# A helical minibinder against a bacterial DUF904 protein

The starting design is an 81-residue minibinder that lays its second and third helices, and the loop between them, against the helices of a bacterial DUF904 domain-containing protein.

Target sequence: MEKSLGTIISRLAQTNIALWHEEDKARLEDDHIVARAKRRIDTLNQQRNDLIEQVDELIIHLSAGDAAQGTTSSES

Starting design: SREALVARVAAVAGPEMGEIVGDAIDEYYDGMAEAARAEAEEDPKGDDDYSPEEVEALIQAVIKELVDHIVSTLEAYKRAQ

Co-folded model of the target and the binder:
Amino acid sequence: MEKSLGTIISRLAQTNIALWHEEDKARLEDDHIVARAKRRIDTLNQQRNDLIEQVDELIIHLSAGDAAQGTTSSES
Amino acid sequence: SREALVARVAAVAGPEMGEIVGDAIDEYYDGMAEAARAEAEEDPKGDDDYSPEEVEALIQAVIKELVDHIVSTLEAYKRAQ
Repeated sequence: MEKSLGTIISRLAQTNIALWHEEDKARLEDDHIVARAKRRIDTLNQQRNDLIEQVDELIIHLSAGDAAQGTTSSES
Repeated sequence: SREALVARVAAVAGPEMGEIVGDAIDEYYDGMAEAARAEAEEDPKGDDDYSPEEVEALIQAVIKELVDHIVSTLEAYKRAQ
């Protein structure tokens, strides 16, 4: 109910801004800062992929109607 | 622009989908951009000093990239029908 396209877009924007920030840190010479930034980049990329998948599901559902979403049998 | 992005979506998936995407962009610009910026500030005492113009440019790039992705997804879905 609360998962609107606008909410997903906002979280994608947050995620991309955070990625930009962490990528800037990953260019530093301090190995500890770089290693931490790379771990955060990994996590943020996973979050970004999840959000993109949610966008894809939502726009396809809206295009095709709601019947395909209601069963969720495609999980397994 | 918003109108151009909406038109791209509508051309692929019809005016209803274009309107939904346009409404989402409007909602984002009306208020959620401030929330996204506030959440990006993890450390306020040592935080980044991005200008409002730089933040706006990043947000516009994210929205354009997302619309490009949506159009590609809808084109692929349309081909699979």

Binder helix 2 runs along the target from L5 to Q14 and also reaches target I59, L62 and S63. The loop meets target W20 and H21, while helix 3 stretches from target W20 to the patch around target D56 and I60. The structures are modeled, so read every effect on binding as a prediction.

## The two contact helices

The first design makes A24L in helix 2, where alanine touches target L5. The prediction is a large gain in affinity, and this becomes the running best. Leucine reaches both L5 and I9 of the target, and the pose shifts, with binder Y28 now hydrogen-bonding to target N16. The larger side chain probably fills hydrophobic space that alanine leaves open.

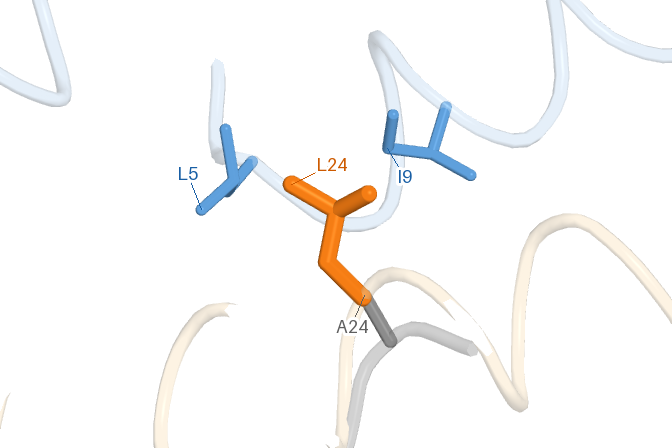
A24L beside target L5 and I9, with the old binder overlaid on the new pose, the old side chain gray, the new one orange and target residues blue. In every panel, a dashed line is a polar contact in that particular model; the description keeps to bonds found in a majority of the models.

L74Y replaces a helix 3 leucine resting on target I59. This variant is predicted to bind far less tightly than the running best. Tyrosine meets target S63 instead, and binder M17 loses target I59 and L62, suggesting that the ring is too bulky here.

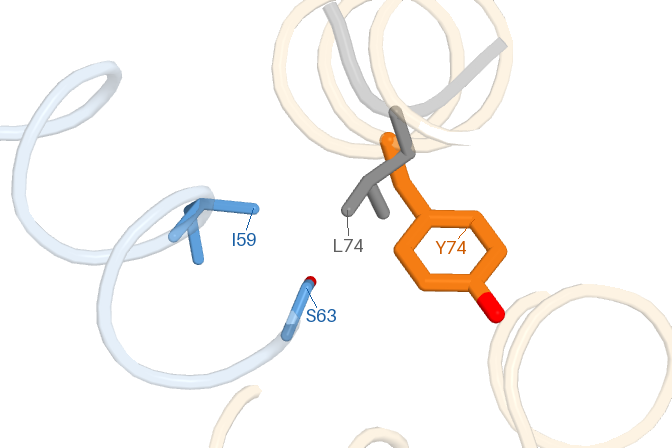
L74Y with target I59 and S63.

A35L enlarges a helix 2 alanine that touches target I17. For predicted binding it is neutral, so alanine stays. Leucine adds target A13 and Q14, a reminder that extra contact need not bring extra affinity.

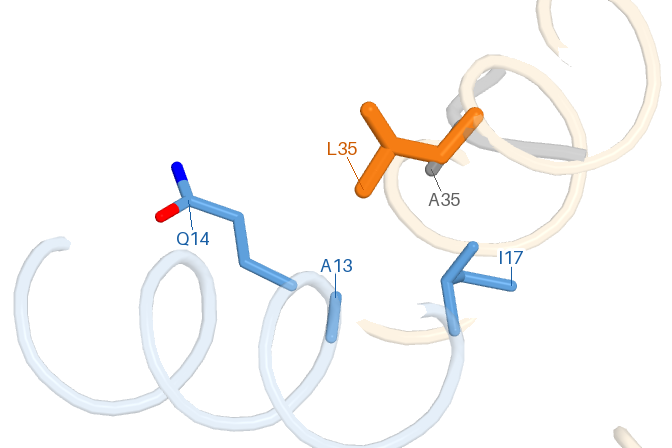
A35L with target A13, Q14 and I17.

Y28N and E39I come together in helix 2. Y28 lies against target I9, L12 and A13 and bonds to N16, while E39 touches target I17 and H21. The computed result is a large loss in affinity. In a shifted pose, asparagine reaches only target G6, and isoleucine meets target I17, A18 and H21. Losing the ring is a plausible cause, though neither substitution is tested alone.

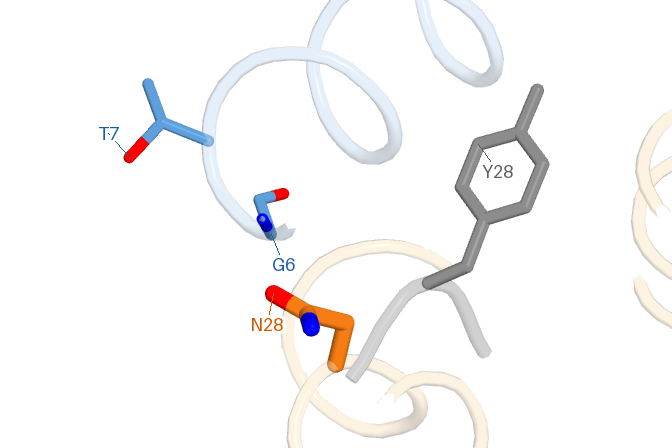
Y28N with target G6 and T7, the old binder overlaid on the new pose.

## The loop and helix 3

The next design pairs Y50N, at a loop tyrosine hydrogen-bonded to target D24 and R27, with L66G, at a helix 3 leucine touching target L12. It is expected to bind far less tightly than the running best. No reliable placement emerges, so contacts cannot explain the result. Both side chains shrink, and glycine may also destabilize the helix.

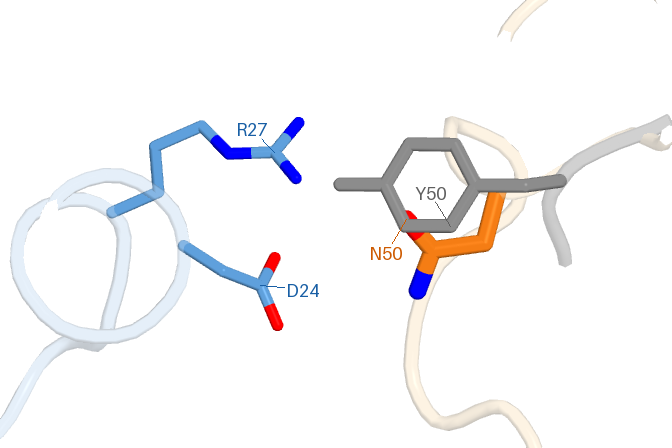
Y50N with target D24 and R27.

H69F changes a helix 3 histidine that sits against target I52 and hydrogen-bonds to target D56. For modeled binding, it is strongly detrimental. The binder's position is again uncertain, but phenylalanine cannot make that hydrogen bond and may leave the aspartate poorly satisfied.

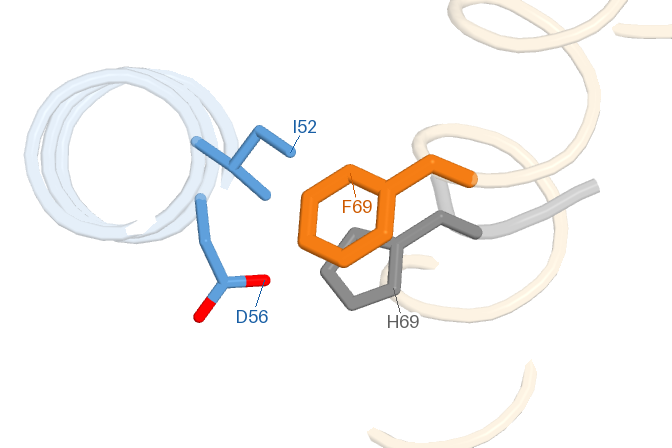
H69F with target I52 and D56.

## Along helix 2 and the ends of helix 3

One design combines L24E, M32R, E39I and V55L. On the target, L24 touches L5 and I9, M32 covers A13, N16 and I17, E39 meets I17 and H21, and binder V55 grazes W20. Predicted affinity falls sharply. The pose shifts: E24 keeps only target L5, R32 finds no steady partner, I39 meets target Q14 and I17, and L55 meets target I17. Placing charges against a largely hydrophobic surface is the likely problem, although the blame cannot be divided.

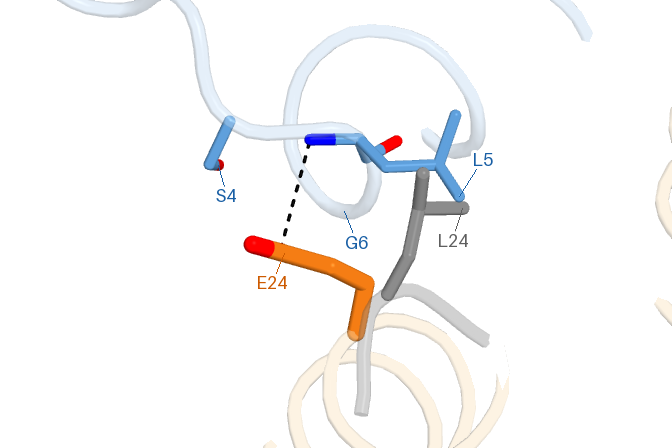
L24E with target S4, L5 and G6, the old binder overlaid on the new pose.

A35V and Y77L alter residues touching target I17 and I60, respectively. The pair is predicted to bind less tightly than the running best. Both contacts persist and valine adds target Q14, but binder E39 loses target I17 and binder L66 loses target L12. Valine's poor fit to helices or the missing tyrosine ring could be responsible.

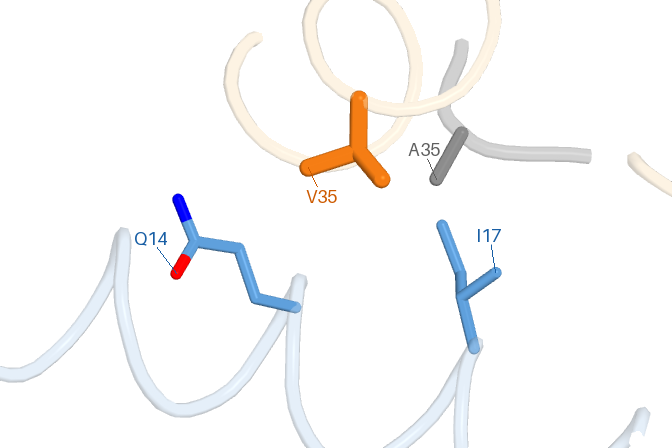
A35V with target Q14 and I17.

G31A adds a methyl group to a helix 2 glycine that just brushes target A13. For predicted binding it is beneficial, and it joins A24L in the running best. Alanine makes only light contact with target I9, S10 and A13, so a steadier helix may account for part of the gain.

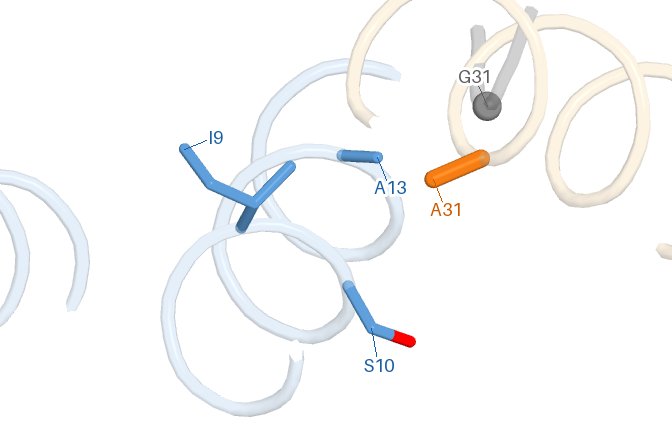
G31A with target I9, S10 and A13.

T73R replaces a helix 3 threonine that hydrogen-bonds to target D56 and touches target I60. Computed affinity is about unchanged, and threonine stays. Arginine lies against both residues without the hydrogen bond; its positive charge near the aspartate may compensate.

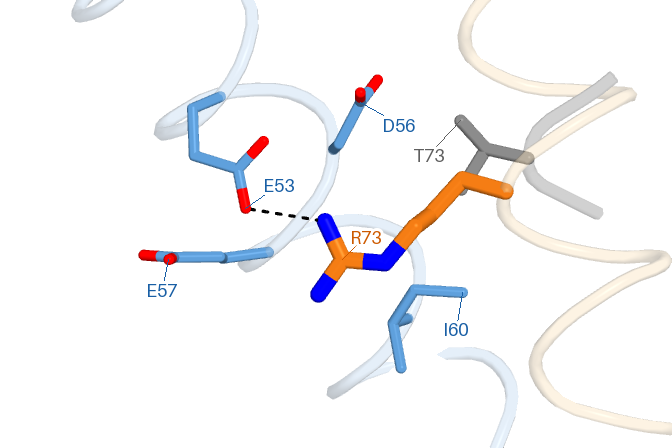
T73R with target E53, D56, E57 and I60.

## The target surface from I9 to H21

E27I, D47L, L58F and V62Q arrive together. Beforehand, E27 skims target G6 and I9, loop residue D47 has no stable contact, L58 touches target W20, and V62 touches target N16. The design is predicted to bind more tightly than the running best, and all four are carried forward. I27 settles on target I9, L47 on target W20 and H21, and F58 on target I17 and W20, while Q62 hydrogen-bonds to target N16. Broader hydrophobic cover and a matched polar partner probably help, but the credit belongs to the set.

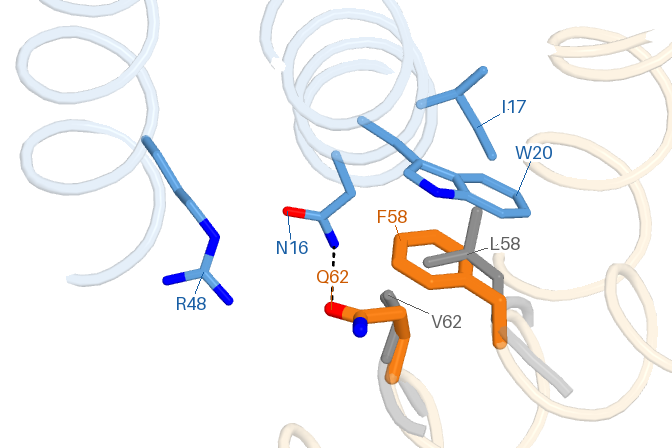
L58F and V62Q with target N16, I17, W20 and R48.

L66Y enlarges a helix 3 leucine now only lightly touching target I9 and L12. The modeled effect on binding is detrimental. Tyrosine contacts target I9, L12, I52 and V55, yet binder I70 loses target I59 and binder T73 loses its bond to target D56. The ring may wedge the rest of the helix away.

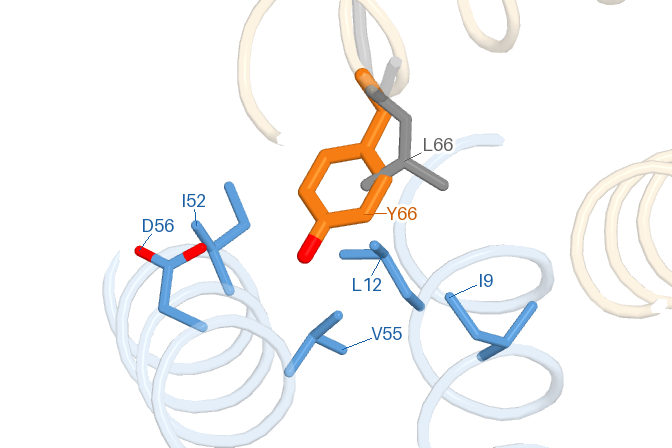
L66Y with target I9, L12, I52, V55 and D56.

L47I and F58P change the leucine on target W20 and H21 and the phenylalanine on target I17 and W20. The prediction is a large loss in affinity. I47 makes no lasting contact, P58 retains only target W20, and binder E39 loses its bond to target H21. Proline probably distorts helix 3, though the loop change may also matter.

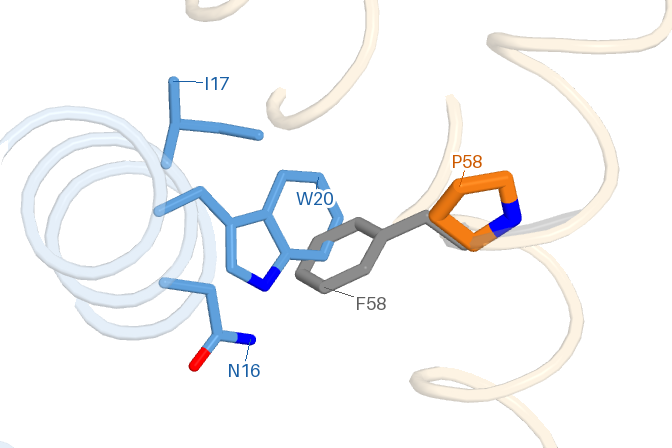
F58P with target N16, I17 and W20.

Another design combines E16K, R37E, E39Y and K45E. E16 and R37 have no regular target partners, E39 touches target I17 and bonds to H21, and K45 grazes target H21. It is expected to bind about as tightly as the running best and is not kept. K16 reaches target D66 and Y39 covers target I17, A18 and H21, while E37 and E45 make no steady contact. Binder L47 trades target W20 and H21 for D24, so gains and losses may cancel.

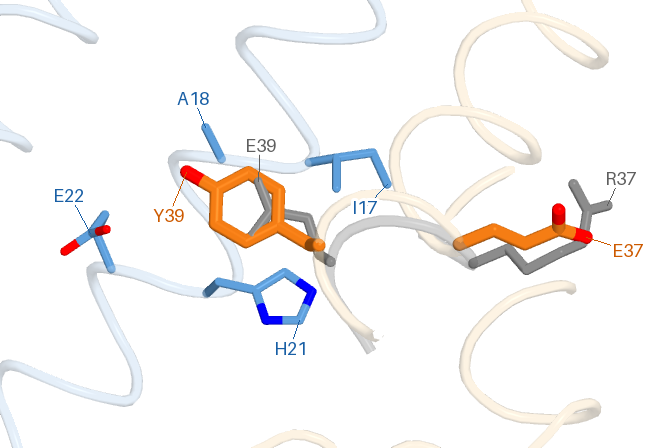
E39Y and R37E with target I17, A18, H21 and E22.

Y28F and K45R alter the tyrosine that covers target I9, L12 and A13 and bonds to N16, and the loop lysine beside target H21. For predicted binding the pair is beneficial, and both enter the running best. Phenylalanine keeps the hydrophobic contacts without the hydrogen bond. Arginine makes a backbone hydrogen bond with target H21 and reaches target I33, despite the nearby positive charge of target K25. The hydroxyl appears dispensable here, but either substitution could supply the gain.

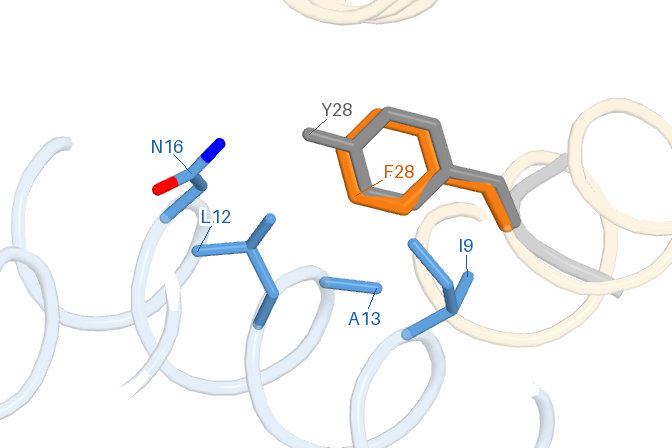
Y28F with target I9, L12, A13 and N16.

A36W replaces a helix 2 alanine touching target I17. Predicted affinity stays about the same, and alanine is retained. Tryptophan adds target W20 while binder L47 loses it, suggesting that one contact merely replaces another.

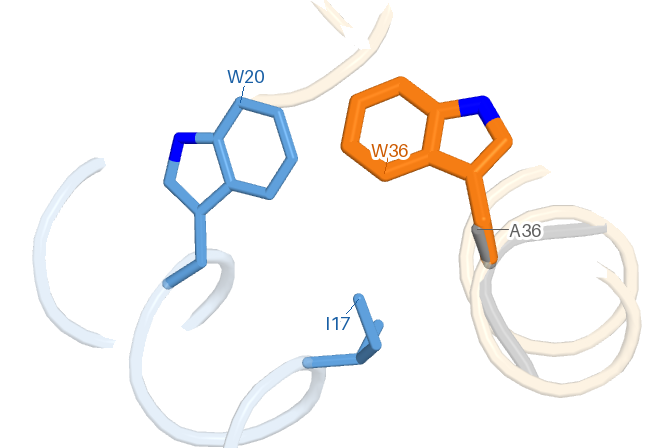
A36W with target I17 and W20.

## The whole interface

The best design overall carries A24L, E27I, Y28F, G31A, K45R, D47L, L58F and V62Q, and is predicted to bind far better than the start.

Final design: SREALVARVAAVAGPEMGEIVGDLIDIFYDAMAEAARAEAEEDPRGLDDYSPEEVEAFIQAQIKELVDHIVSTLEAYKRAQ

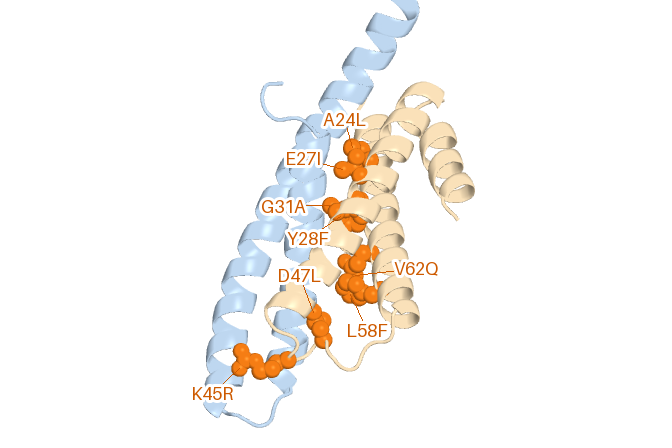
The final complex, with the target pale blue, the binder pale orange and side chains that differ from the start as orange spheres.

The predictions favor a hydrophobic helix 2 face against target L5, I9, L12 and A13, with leucine at binder position 24, an aromatic ring at 28 and alanine at 31. They also favor binder L47 and F58 around target W20, along with binder I27, R45 and Q62, although these and position 28 are tested only in combinations. Along helix 3, they favor a hydrogen-bonding histidine at 69 facing target D56, and leucine over tyrosine at 66 and 74.

The combined substitutions argue, less directly, against charges at binder positions 24 and 32 and against proline or glycine within helix 3. Extra bulk at 35 or 36 brings no predicted benefit, and larger side chains seem most useful where they fill open space without dislodging their neighbors.